Q: What surface of the target does the binder cover?

A: It covers a mostly helical face of a protein from Bacillota that contains the C-terminal domain of the sporulation initiation factor Spo0A. The binder, a 74-residue minibinder, lays its second and third helices across nonpolar side chains bordered by glutamates. All structures and binding effects here are computational predictions, with no experimental measurements behind them.

Q: These are the starting sequences.

Target: MNDIFRQIAKENGTTEKAVKEEMQFAIREAMKSAEPEAMAFWNAVAPDGKEPPIEKVIAMIALNVNNRMYN

Starting binder: SEEEEEELEEEALAGASPETKKKAKALVKSLKNKFKGILKQLDEAGVLSPRIRRLFLSLERFMRRHIVKRMASQ

Predicted starting complex, target first:
Amino acid sequence: MNDIFRQIAKENGTTEKAVKEEMQFAIREAMKSAEPEAMAFWNAVAPDGKEPPIEKVIAMIALNVNNRMYN
Amino acid sequence: SEEEEEELEEEALAGASPETKKKAKALVKSLKNKFKGILKQLDEAGVLSPRIRRLFLSLERFMRRHIVKRMASQ
């Protein structure tokens, strides 16, 4: 997890902190949408209705990769 | 570029079985579709600046490389 943010930061000429903060800001703003499609999308990613940390979004996406381990 | 990434993926999987290649391709496609969905929602919300797009595409690319590297080691 930390290795991936280090690589993104290096590739984009910035810091890991900035990467996480900028991505988190974008997610936070997008989750404010009242559009039904947007609400359905973010409800699937964050069923508790709370802003997911970017690490949680990455983990949710990676579930397909680890699917064999959890059966 | 997407073309460069696809070339690297093909090179990394060159020695893999046809079954492993098919599975890796399906996982990469699933990952790309998930990121397409995220980017669509960010764009519709008006927060998909060129810089934000670059950060999320960098994330996608490194996650794809992880999938391919893991599959190639099987």

Each variant is compared with the parent, the best design so far, and its edits carry forward only if it replaces that parent. Would swapping the starting design for the Leu8Glu and Phe62Gln variant improve binding?

A: No, the prediction is a lateral change. Binder position 8, in the first helix, makes no steady contact either way. In the third helix, Phe62 lies against target Ile4, Gln7, Ile8 and Glu11. Gln62 keeps Ile4 and Gln7 and hydrogen-bonds to Glu11, perhaps making up for the lost packing.

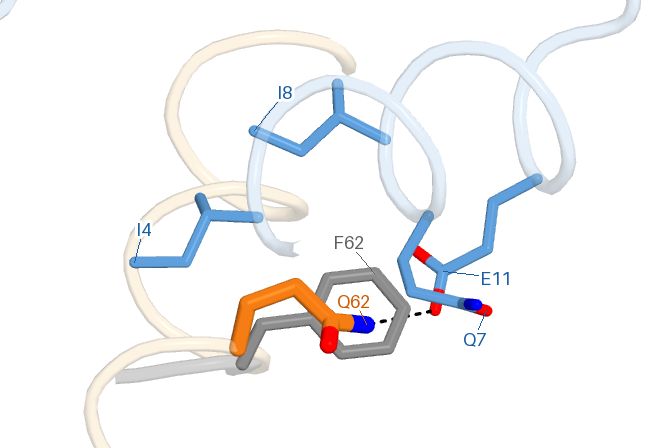
Phe62Gln, with the old side chain in gray, the new one in orange, and target Ile4, Gln7, Ile8 and Glu11 in blue. Each close-up shows one of several predicted models, with close polar atoms joined by dashes; the text goes by what most predictions agree on, which may be fewer bonds.

Q: Do Leu31Ile and Leu59Phe leave the target bound more firmly?

A: No, less firmly in the model. Ile31, in the second helix, gains target Val65. In the third, Leu59 sits among target Ile4, Ile8, Met23 and Ile58, and Phe59 adds Phe5. However, binder Ser58 and Phe62 lose their contacts with target Glu11, so the ring may displace its neighbors.

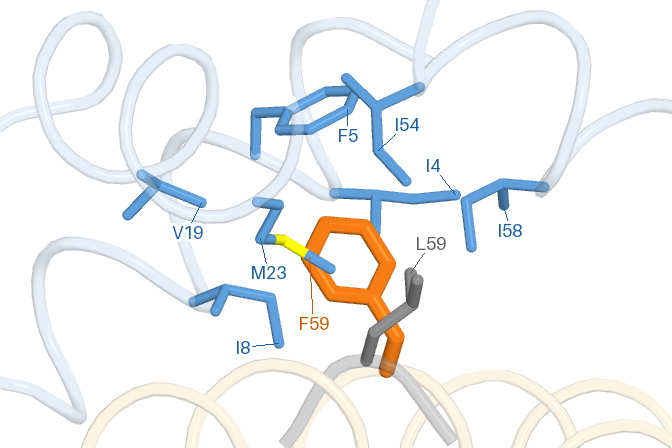
Leu59Phe near target Ile4, Phe5, Ile8, Met23 and Ile58.

Q: Where does the variant with Arg54Leu and Met63Val stand?

A: It is predicted to fall behind the parent. Both edits are in the third helix, where position 54 only grazes target Asn12 before and after. Met63 rests on target Ile58 and Ile61, whereas the shorter valine just brushes Ile4 and Ile58. Lost reach could explain the setback, though binder Arg51 also loses its hydrogen bond to target Thr14.

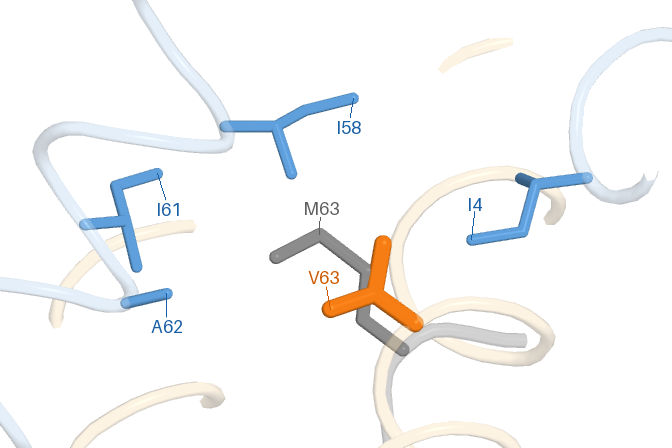
Met63Val near target Ile4, Ile58, Ile61 and Ala62.

Q: What do Ala45Ser and Leu59Phe do to affinity?

A: Predicted affinity drops sharply. Ser45, in the second helix, still meets target Ala30, but brings a hydroxyl to a nonpolar contact. Phe59 adds target Met1 and Phe5, while binder Ser58 loses its hydrogen bond to target Asn12. Either edit could be costly.

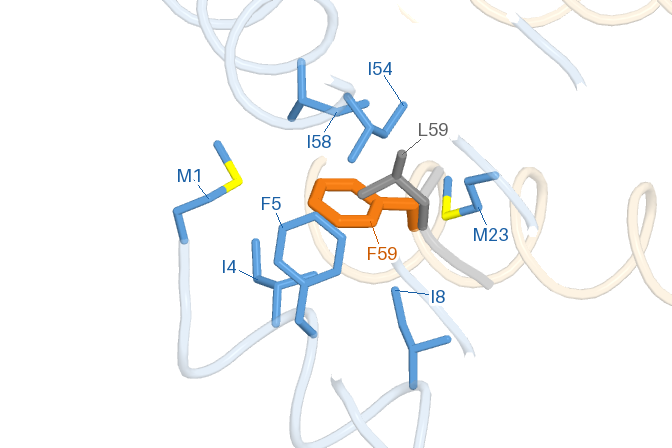
Leu59Phe near target Met1, Ile4, Phe5, Ile8, Met23 and Ile58.

Q: Would switching to Phe56Val and Ile67Leu be an improvement?

A: No, a large predicted setback. In the third helix, Phe56 packs against target Met23, which valine fails to reach, and position 67 loses a glancing contact with target Val65. Binder Ile38 and Gln41 also part from target Phe41. Removing the ring may leave a gap that unsettles both helices.

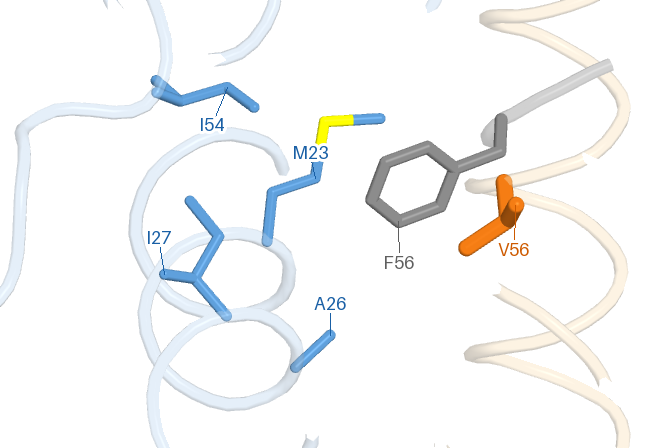
Phe56Val near target Met23, Ala26, Ile27 and Ile54.

Q: Is the target held more firmly with Leu59Phe and Phe62Gln together?

A: No, the modelled hold is weaker. Gln62 again hydrogen-bonds to target Glu11, and Phe59 again extends to target Met1 and Phe5. Since Phe62Gln appeared harmless earlier and all three Phe59 variants lose ground, the likely reading is that this hollow suits leucine better than a bulky ring.

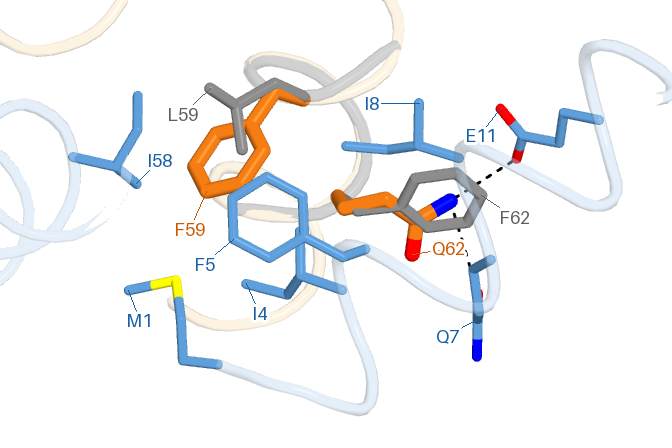
Leu59Phe and Phe62Gln near target Met1, Ile4, Phe5, Gln7, Ile8 and Glu11.

Q: How does the variant with Gln41Phe and Phe62Gln compare with the parent?

A: It comes out ahead in the predictions and becomes the parent, carrying both edits forward. In the second helix, Gln41 touches target Ala38, Phe41 and Trp42. Phenylalanine keeps Ala38 and Phe41 and exchanges Trp42 for Glu37, plausibly suiting this largely nonpolar patch better than an amide. Gln62 hydrogen-bonds to target Glu11, and binder Arg65 gains a salt bridge there. The earlier tie involving Phe62Gln points toward Gln41Phe, though neither edit appears alone.

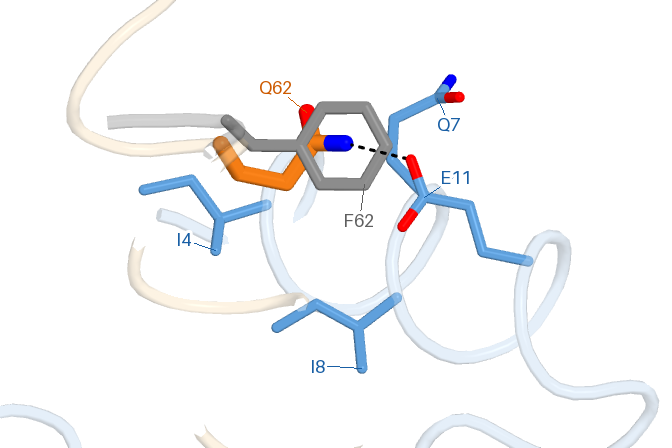
Phe62Gln near target Ile4, Gln7, Ile8 and Glu11.

Q: How do Phe35Tyr and Ile52Val affect affinity?

A: Computed affinity falls steeply. Phe35, in the second helix, lies on target Ile61, but tyrosine makes no steady contact, perhaps because its hydroxyl fits poorly there. In the third helix, Ile52 packs against target Glu22, while the smaller valine only skims Ala26. Binder Lys34 also loses its hydrogen bond to target Asn64.

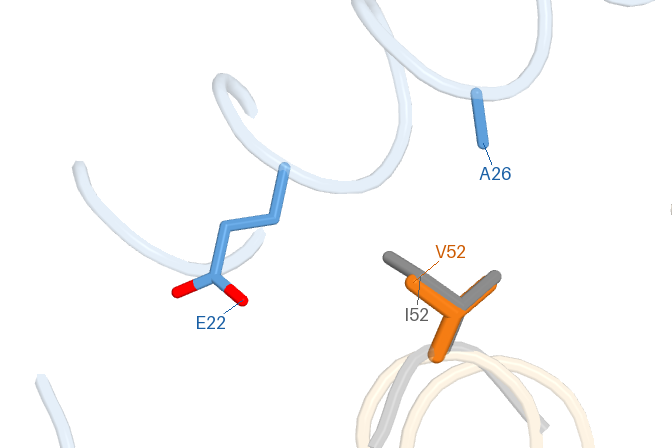
Ile52Val near target Glu22 and Ala26.

Q: Would trading the parent for the Ser30Ala and Lys34Glu variant help?

A: Yes, it is a predicted improvement, and this variant becomes the parent with both edits kept. In the second helix, Lys34 sits close to target Arg68, positive against positive. Glu34 removes that repulsion while still packing on target Ile61 and hydrogen-bonding to Asn64. Ala30 keeps serine's contact with target Val65 and adds Arg68. Charge relief and better packing may both contribute.

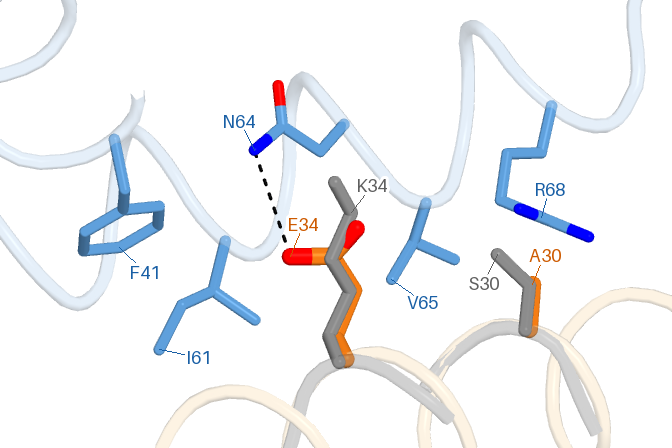
Lys34Glu and Ser30Ala near target Ile61, Asn64, Val65 and Arg68.

Q: Do Phe41Asn and Leu59Ala give a firmer hold?

A: No, a looser one is expected. Binder Asn41 retains only target Ala38, giving up Glu37 and Phe41. Ala59 keeps target Ile8 but loses Met23 and Ile58. Binder Lys40 also loses its salt bridge to target Glu37. Both edits remove nonpolar bulk, probably leaving their sites underfilled.

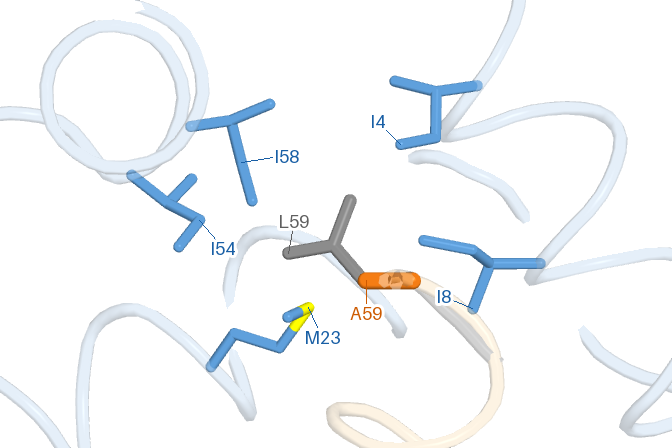
Leu59Ala near target Ile4, Ile8, Met23 and Ile58.

Q: Where do Arg61Lys and Met71Thr leave the binder?

A: Level with the parent, by prediction. In the third helix, Lys61 preserves arginine's salt bridge to target Glu11, although binder Arg65 loses its own. Position 71 has no steady contact in either form. Either positive side chain seems to serve at 61.

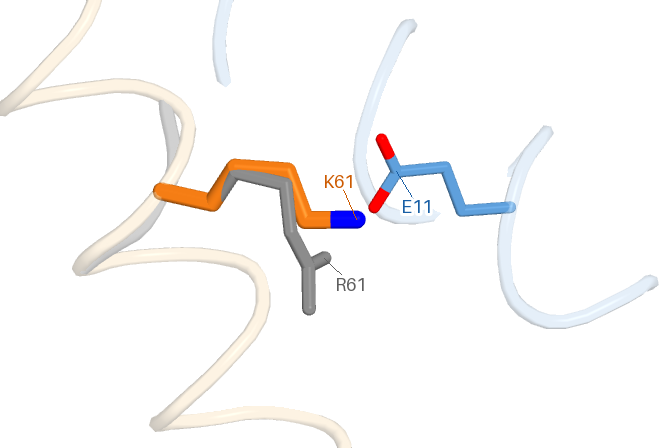
Arg61Lys beside target Glu11.

Q: What is the effect of Ala26Met and Leu27Lys on affinity?

A: None is discernible in the predictions. Both second-helix positions lose their contact with target Met69. Lys27 still lies against target Val65, as leucine does, and adds a hydrogen bond to Asn66. This edge of the interface appears tolerant.

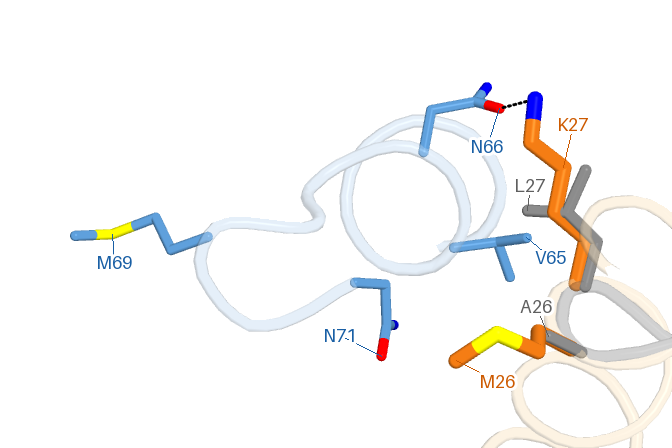
Leu27Lys and Ala26Met near target Val65, Asn66 and Met69.

Q: Would the Ala45Ile and Met63Asn variant improve on the parent?

A: No, it is predicted to be far worse, and its placement on the target is too uncertain to describe new contacts. In the parent, Ala45 sits against target Ala30, and Met63 covers target Ile58, Ile61 and Ala62. Isoleucine may crowd the first site, and asparagine may be too short and polar for the second, but both ideas are conjecture.

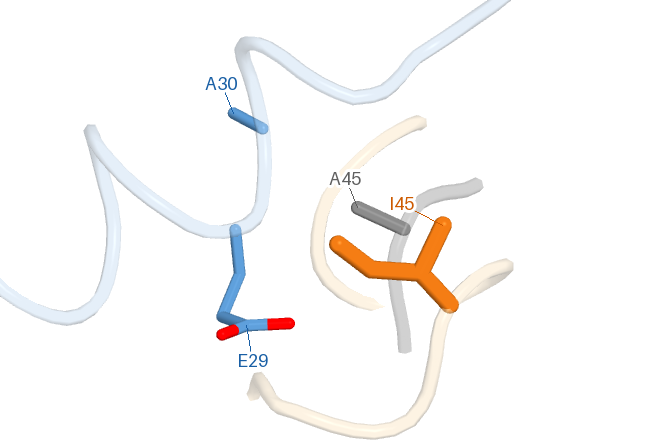
Ala45Ile near target Glu29 and Ala30.

Q: Is the target bound more firmly with Lys23Met and Leu31Phe?

A: No, about as firmly in the model. In the second helix, Lys23 packs on target Met69, which methionine only brushes. Phe31 keeps leucine's contact with target Val65 and adds Ile61, but binder Leu27 and Ala30 lose Val65. The ring seems mainly to redistribute packing.

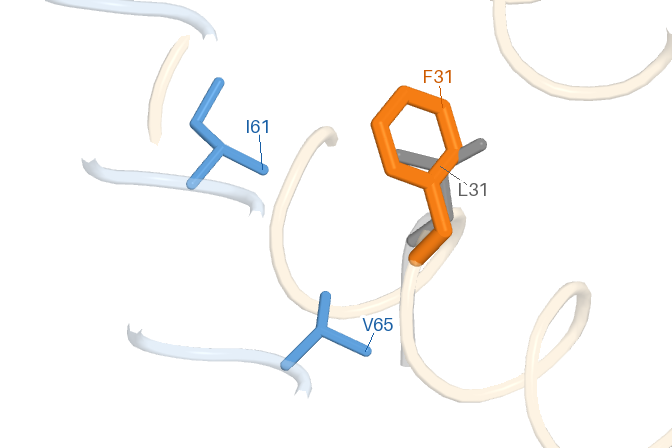
Leu31Phe near target Ile61 and Val65.

Q: Where does the variant with Phe41Glu and Leu55Tyr rank?

A: Behind the parent in predicted binding. Binder Glu41 keeps target Ala38 and Phe41 but brings a negative charge near target Glu37, which loses its salt bridge with binder Lys40. In the third helix, Leu55 touches target Asn12 and Glu22. Tyrosine adds Thr14, Val19 and Met23, while binder Arg51 loses its hydrogen bond to Thr14. Unfavorable charge, crowding or both may be responsible.

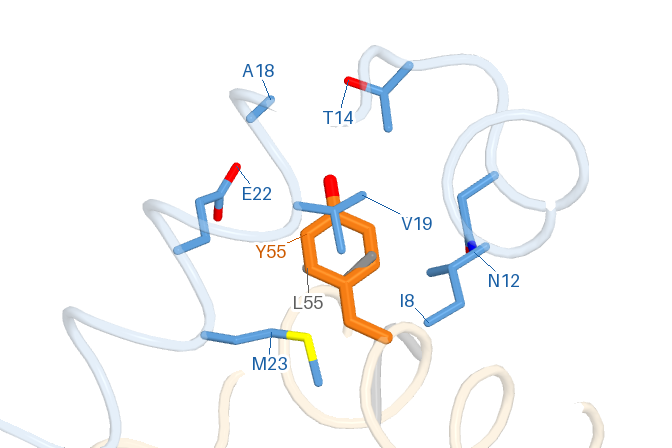
Leu55Tyr near target Asn12, Thr14, Val19, Glu22 and Met23.

Q: How does affinity respond to Lys25Arg and Asn33Glu?

A: Predicted affinity is essentially unchanged. Neither second-helix position has a steady target contact in the parent. Arg25 gains none, and Glu33 only grazes target Arg68, probably too lightly for their opposite charges to matter.

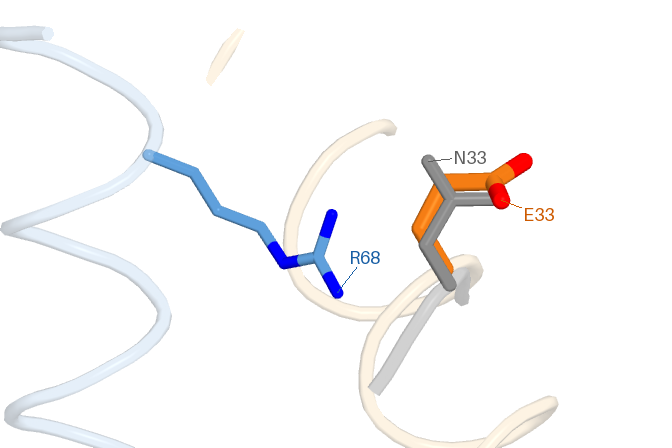
Asn33Glu beside target Arg68.

Q: Would replacing the parent with the Ile52Trp and Arg54Asn variant improve binding?

A: No, the model shows a setback. Ile52 packs against target Glu22 and Ala26, while tryptophan leaves Glu22 and spans Phe25, Ala26 and Glu29. Binder Ala45 loses target Ala30 and binder Val47 loses Ala26, suggesting that the ring pushes neighbors aside. Asn54 scarcely reaches target Asn12, just like arginine, but losing that positive charge could also matter.

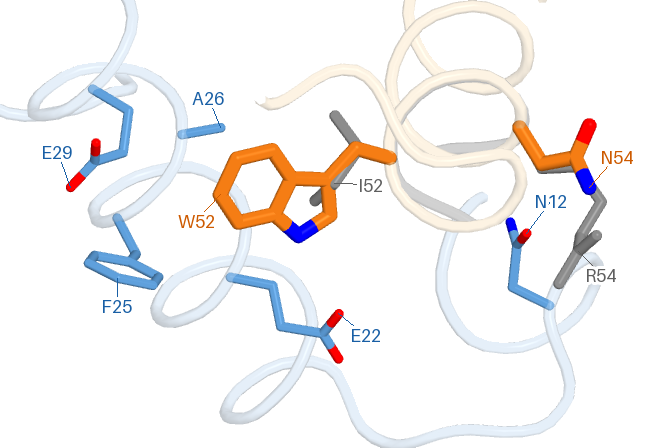
Ile52Trp and Arg54Asn near target Asn12, Glu22, Phe25, Ala26 and Glu29.

Q: Which design is best overall?

A: The one carrying Ser30Ala, Lys34Glu, Gln41Phe and Phe62Gln. It is predicted to bind far better than the starting design, with a confidently modelled interface.

Final binder: SEEEEEELEEEALAGASPETKKKAKALVKALKNEFKGILKFLDEAGVLSPRIRRLFLSLERQMRRHIVKRMASQ

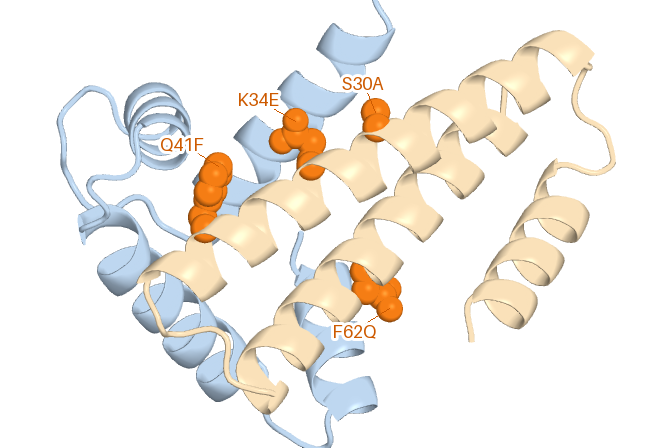
The final complex, with the target in pale blue, the binder in pale orange and the side chains that differ from the start as orange spheres.

Q: What does this target want from a binder?

A: The predictions favor a closely fitted nonpolar core, though paired edits make each preference an inference. On the binder's second helix, that means Phe35 on target Ile61, Phe41 on target Ala38 and Phe41, and little Ala45 against target Ala30. On the third, it means Ile52 on target Glu22 and Ala26, Phe56 on target Met23, Leu59 among target Ile8, Met23 and Ile58, and Met63 across target Ile58, Ile61 and Ala62.

Around that core, they favor complementary charges and hydrogen bonds. Binder Lys40 pairs with target Glu37, Arg51 with target Glu22, and arginine or lysine at 61 with target Glu11, which also accepts a hydrogen bond from binder Gln62. Near target Arg68, binder Ala30 with Glu34 is preferred to serine with lysine.

The changes to avoid, by these predictions, are larger rings at binder positions 52, 55 and 59, smaller side chains at 52, 56, 59 and 63, and added polarity at 35, 41 and 45. Touching more of the target does not by itself improve predicted binding, especially when neighboring residues lose their own contacts.